# Recognition of a Burkholderiales chromosome segregation ATPase by a minibinder

The target is a chromosome segregation ATPase from Burkholderiales, possibly a single domain of it.

Target sequence: MPQAQNASNSTALEHALDKNEAIQEAVGQSAAELCVVNAVLTQEVPAHLQTGEVALAIERTEELENRIQNSADELAQVNLALKEEIILRADLERQLASAQAALEQTPGHLKAKDRPGQGAAAR

Starting binder sequence: MPPPLFSASELERILRVFLEVRPSMSPPSAKRFDVALELLARRFDKLDGSGSARRIFRRILRRQ

A model of the two together, with the target as the first chain:
């Protein structure tokens, strides 16, 4: 049952995308909050005090933001690829169904010879 | 399990360093700074689950 299996696989991909989009939103919210934190830290601490332990502390919070932002960016790329795969799979399923229908109607499987303008079209 | 970004003691040290700078700020700057530090502490507690970073932050703020 290729179409039943394909529909099940498409639903599994859609569920994976839904889950990853929720994770992407949560990770993106964390990155946005840390961006605000880092902006406040650099803007409100007087620049001449941004030395020694204060500068190190600012650097460490920037490192946290960068790591979370990189994770958000990677999730966005994964989700973009999942969306493209879902579209491609849906197109291939349509093409397969058209080719199977055409095979049932063509010479060699000569059922639909009476239809004008249709040959061994696969689509 | 992803590796932790900070240990509890490192986050506590970072919060203490930032809170020692607060007296150098105008009142509006200090208010925005406190909000940012609470968000930072909340991020740690979400990762750690203990609530200890927020308790440390509140304890240090009560010292005047």

Every structure here, and every gain, loss or neutral effect, is a computational estimate rather than a measurement.

## L5→I, I14→M and F18→A

With L5→I, I14→M and F18→A, the binder is predicted to hold the target less firmly. The substitutions alter one loop and two first-helix positions. Neither this candidate nor the starting binder docks in a reliable orientation, so contacts cannot explain the difference. The starting sequence remains the working design.

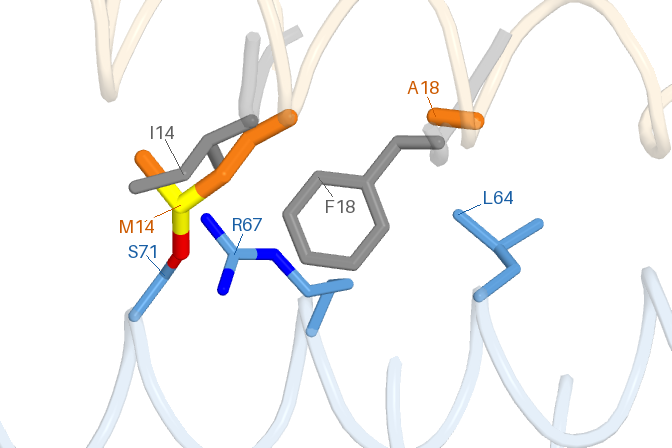
F18→A and I14→M near target L64, R67 and S71, with the old binder laid onto the new pose, old side chains gray, new ones orange and target residues blue. Throughout, dashed lines are the polar contacts of just the one model drawn; the text follows the consensus of the predictions, so the two can differ.

## L5→R, F6→I and F18→I

Per the model, combining L5→R, F6→I and F18→I probably impairs recognition. The binder gains a charge in its loop and loses two aromatic rings, but its placement is still too uncertain to suggest a cause. The candidate is set aside.

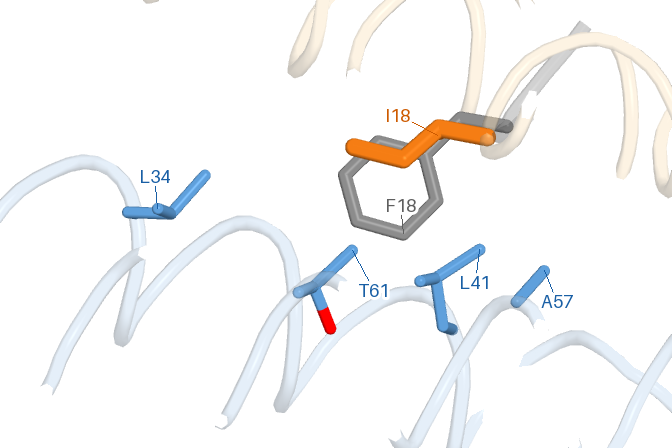
F18→I near target L34, L41, A57 and T61, with the old binder laid onto the new pose.

## F18→L and F33→V

Following F18→L and F33→V, the modelled complex is less stable. Each binder helix trades a ring for a smaller aliphatic group, with no dependable contacts to interpret. Neither substitution is kept.

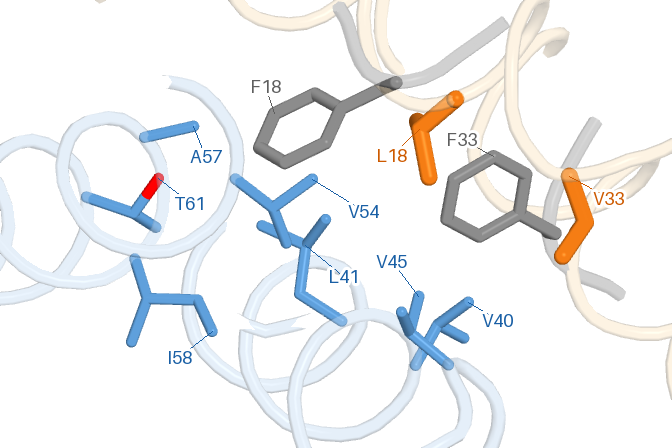
F18→L and F33→V near target V40, L41, V45, V54 and I58.

## E10→T, M25→R and L37→V

Compared with the working design, the binder carrying E10→T, M25→R and L37→V shows a predicted loss of affinity. It becomes more positive, but its binding mode remains unresolved and the loss unexplained. The starting sequence stays.

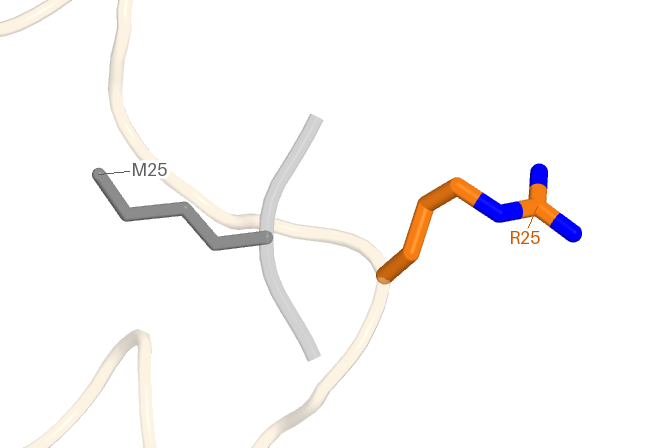
M25→R, with the old binder laid onto the new pose and no target residue close enough to draw.

## V17→A and R43→V

With V17→A and R43→V, the binder is expected to hold the target far more firmly. A defined interface now appears: A17, in the first helix, rests against target E53 and V54, while V43, in the second, meets target E33 and L34. Smaller, nonpolar side chains plausibly let both helices approach closely, although their separate contributions are unknown. This candidate becomes the working design.

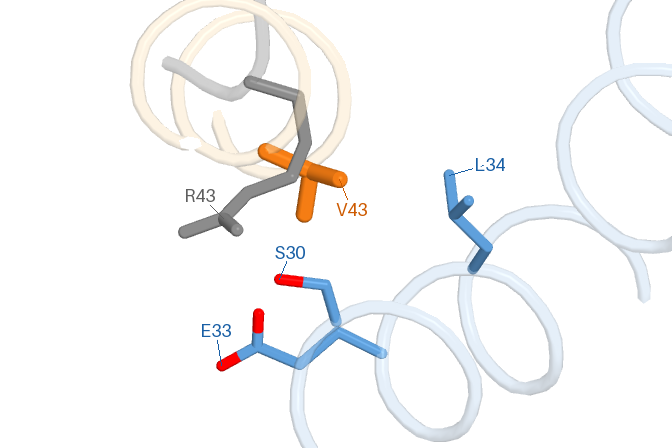
R43→V beside target S30, E33 and L34.

## S29→A and K46→R

Per the model, S29→A with K46→R probably leaves recognition about as it was. In the binder's second helix, A29 loses serine's hydrogen bond to target E44 and only grazes that residue. R46 keeps lysine's salt bridge to target E33 and adds a hydrogen bond to target S30, which binder V43 now also touches. Loss and gain may cancel, and the working design is unchanged.

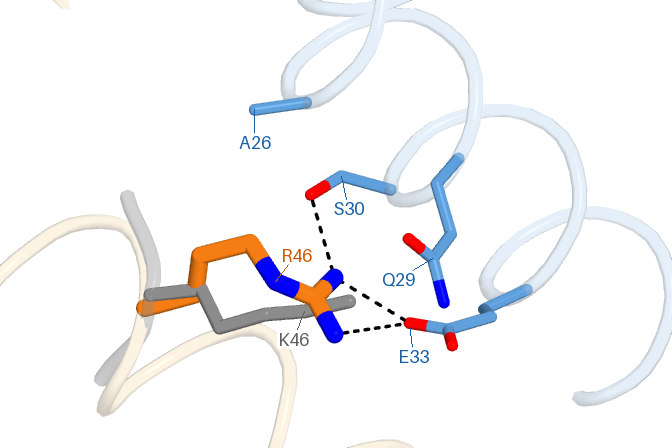
K46→R beside target A26, Q29, S30 and E33.

## R13→E and E38→R

Following R13→E and E38→R, the predicted complex is much less stable. Binder R13, in the first helix, forms a salt bridge with target E53; glutamate forfeits it and may be repelled. Binder position 38 makes no lasting contact in either form, which suggests position 13 as the likelier cause. A new contact between binder L5 and target R67 does not compensate, and the pair is dropped.

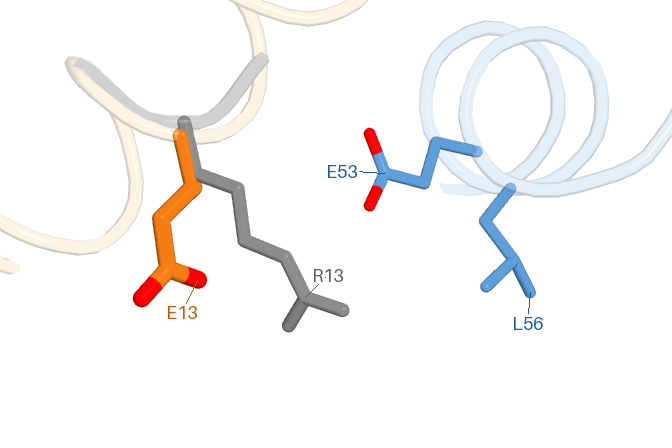
R13→E near target E53 and L56.

## P4→V and K46→R

Relative to the working design, the binder carrying P4→V and K46→R shows a computed gain in affinity. R46 again uses its branched guanidinium group to engage target S30 as well as E33, and binder V43 again reaches S30. In the loop, V4 gives up proline's faint touch on target R67, while binder L5 settles against that residue.

Here the extra hydrogen bond comes without sacrificing binder S29, a possible reason for the gain, though the loop may also contribute. Both substitutions enter the working design.

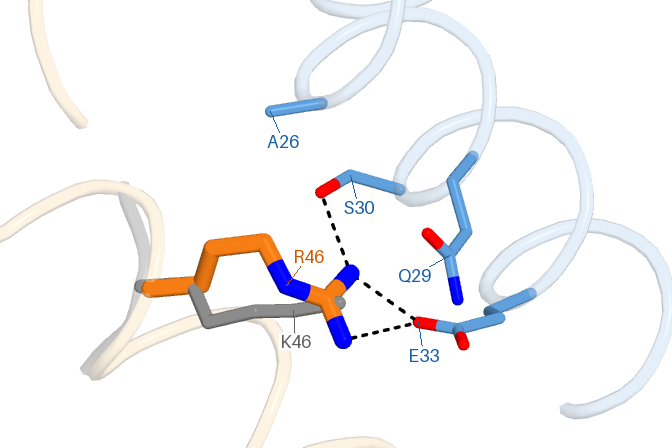
K46→R with target A26, Q29, S30 and E33.

## L39→M and L40→H

With L39→M and L40→H, the binder is predicted to hold the target far less firmly. In the working design these second-helix leucines flank target V37, with L39 also touching target E33 and L40 target T61. The candidate no longer has a reliable placement. Polar histidine probably suits this hydrophobic patch poorly, but methionine may share the blame. The leucines stay.

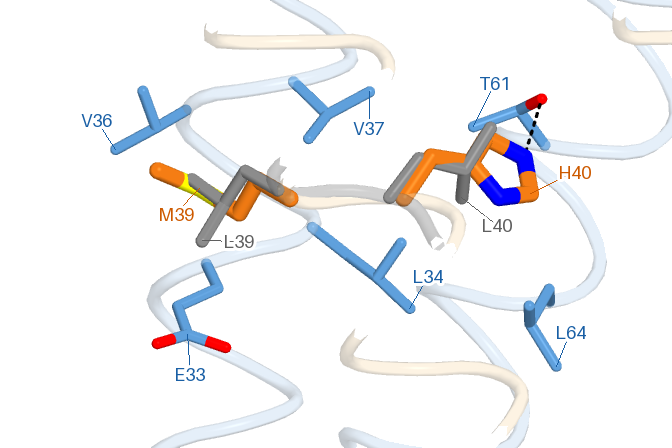
L40→H and L39→M near target E33, L34, V37, T61 and L64.

## F6→I, V21→P and S29→A

Per the model, the combination of F6→I, V21→P and S29→A probably impairs recognition. In the loop, I6 retains phenylalanine's contact with target L64 but not R60. P21 loses valine's contacts with target L49 and V54, and proline may distort the first helix. A29 again forfeits the hydrogen bond to target E44. Added packing by binder F18 and R46 appears insufficient, and the candidate is set aside.

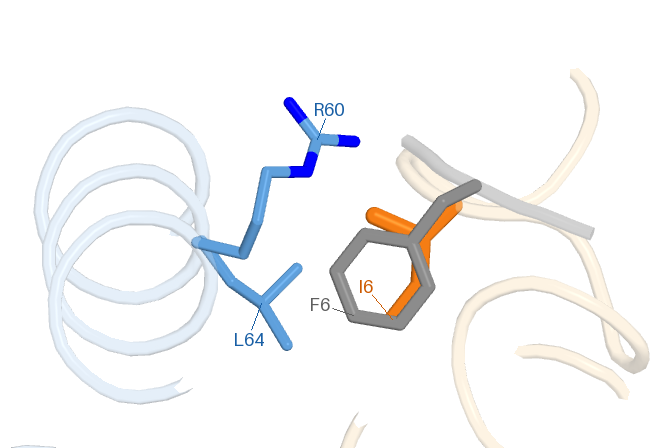
F6→I beside target R60 and L64.

## R32→N and R46→L

Following R32→N and R46→L, the modelled complex is far less stable. The second helix loses two salt bridges. N32 still touches and hydrogen-bonds to target E44 but cannot balance its charge. L46 merely brushes target A26 and S30, without arginine's bonds to S30 and E33. These acidic sites seem to prefer positive partners, and both arginines are retained.

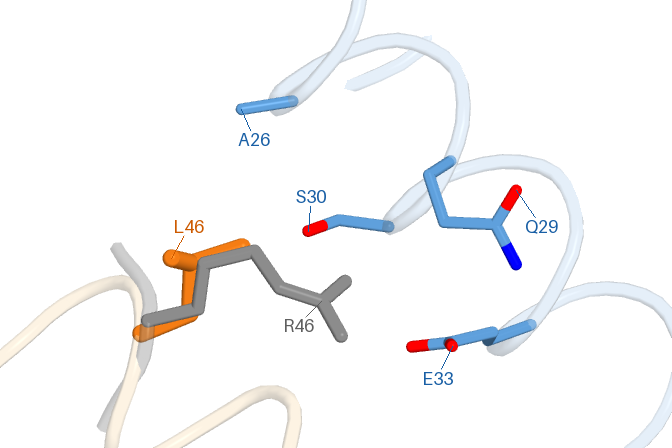
R46→L near target A26, Q29, S30 and E33.

## L5→K, S24→Q and A36→V

Against the working design, the binder carrying L5→K, S24→Q and A36→V shows a large predicted loss of affinity. K5 abandons the loop leucine's contacts with target E63, L64 and R67. Q24 reaches target L49 better than serine does, and V36 touches target V37 in addition to V40.

However, binder I14 separates from target R60 and binder M25 from target V45. Extra bulk at position 36 may shift the helices, or the lost loop packing may dominate. None of the three is kept.

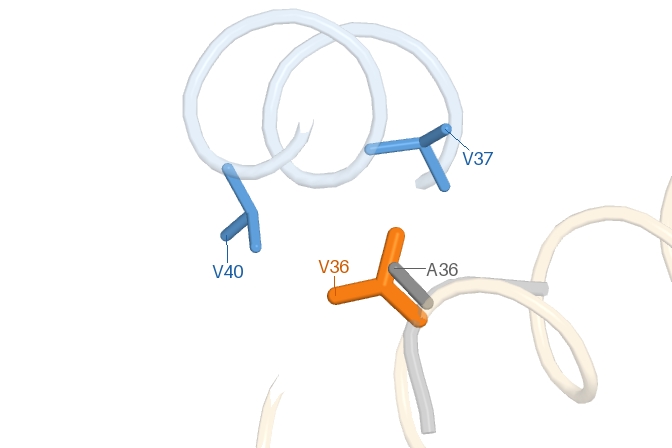
A36→V beside target V37 and V40.

## E10→D, A17→Y and V21→F

With E10→D, A17→Y and V21→F, the binder is expected to hold the target much less firmly. All three lie in the first helix. D10 preserves the salt bridge to target R60. Y17 touches target E53 and A57 in place of E53 and V54, while F21 adds target V45 to L49 and V54. Binder M25 loses V45, suggesting that the two rings crowd a closely fitted surface. The working design stands.

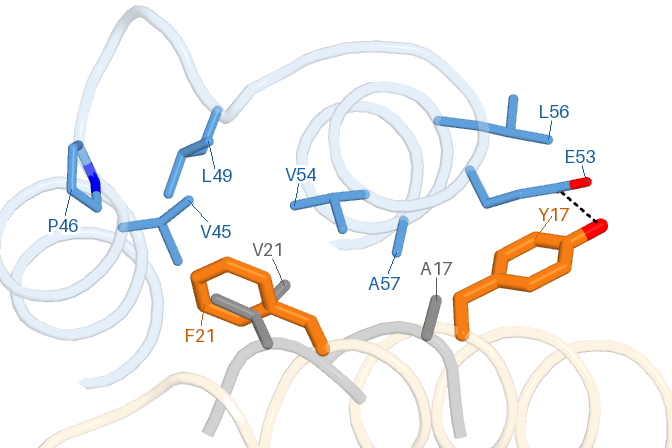
V21→F and A17→Y near target V45, L49, E53, V54 and A57.

## P2→T, M25→F and S29→D

Per the model, the set P2→T, M25→F and S29→D probably impairs recognition severely. T2 gains only a glancing contact with target R67. In the loop between the helices, F25 extends beyond methionine's partner, target V45, to E44 and P46, while binder V21 loses target V54. D29 replaces a hydrogen bond with a negative charge beside target E44, making repulsion a likely contributor. The candidate is dropped.

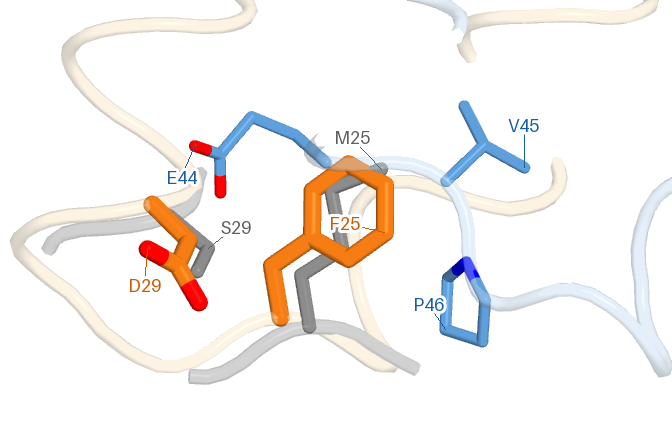
M25→F and S29→D beside target E44, V45 and P46.

## S29→N, R32→N and L47→N

Following S29→N, R32→N and L47→N, the computed complex is much less stable. N29 touches target E44 without serine's hydrogen bond, and N32 again trades a salt bridge there for a hydrogen bond. N47 loses leucine's packing against target S30 and I68, and binder M25 loses target V45. Both ends of the second helix thus appear loosened, and nothing is carried forward.

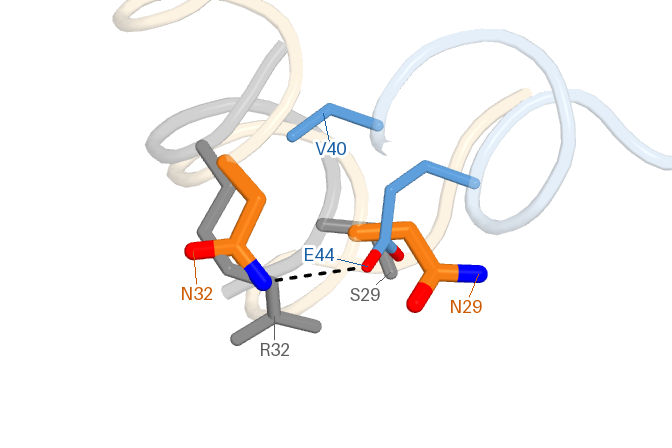
R32→N and S29→N near target V40 and E44.

## F6→I, S24→E and F33→V

Compared with the working design, the binder carrying F6→I, S24→E and F33→V shows a predicted gain in affinity. I6 keeps target L64 but not R60, and E24 lies against target L49, which serine only grazes. V33 merely skims the region where phenylalanine meets target L41 and V45.

Binder F18 now reaches target V45 and V54, and binder S29 fits closer to target E44, although binder V21 loses target L49 and binder L40 loses target T61. Removing one ring may let the other seat better, but no substitution is isolated, and F6→I and F33→V each also occur in weaker-ranked candidates. All three are adopted.

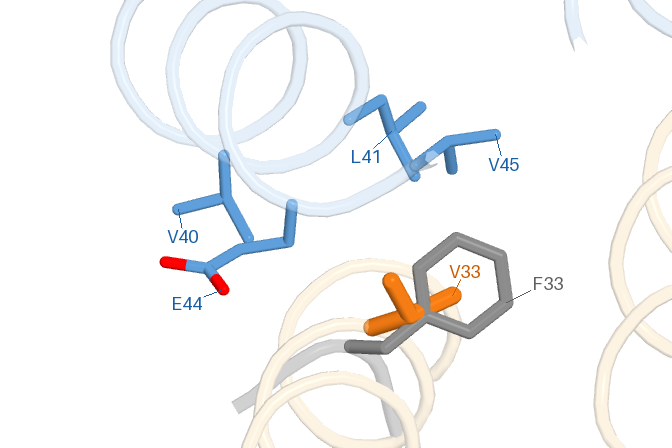
F33→V near target V40, L41, E44 and V45.

## The resulting design

This last candidate is the best overall, with a confidently modelled interface and far stronger predicted binding than the start. It carries P4→V, F6→I, V17→A, S24→E, F33→V, R43→V and K46→R.

Final binder sequence: MPPVLISASELERILRAFLEVRPEMSPPSAKRVDVALELLARVFDRLDGSGSARRIFRRILRRQ

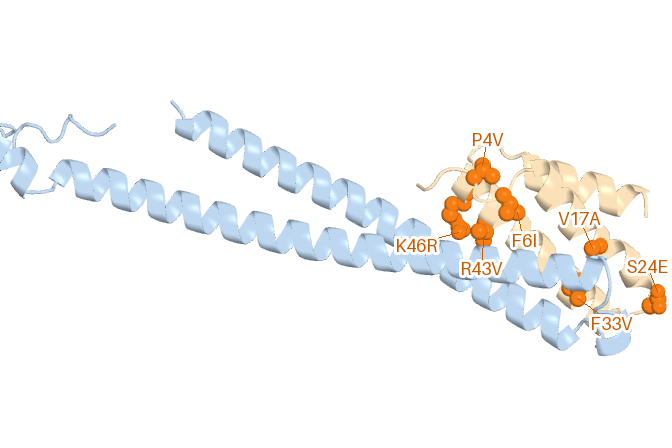
The whole final complex, with the target pale blue, the binder pale orange and side chains that differ from the start as orange spheres.

## What the target asks of a binder

The predictions favor a closely fitted hydrophobic face on the target's helices. Binder F18 covers target L41, V45, V54, A57 and I58, supported by aliphatic I14, V21 and M25. Binder A36, L39 and L40 surround target V37, while binder L5, I6 and L47 cover target L64 and I68. Compact side chains are favored at binder positions 17 and 43, here alanine and valine.

Around this face, the predictions favor complementary polar groups: binder E10 for target R60, binder S29 and R32 for target E44, and binder R46 for target E33 and S30. Binder R13 also seems worth keeping, although its salt bridge to target E53 is not among the final contacts.

The features to avoid, each inferred from combined substitutions, are acids at binder positions 13 and 29, neutral replacements at 32 and 46, polar groups at 5, 40 and 47, proline at 21, and added bulk at 17, 21 and 36. The modelled interface favors overall fit, and a larger side chain that touches more of the target can come at its neighbors' expense.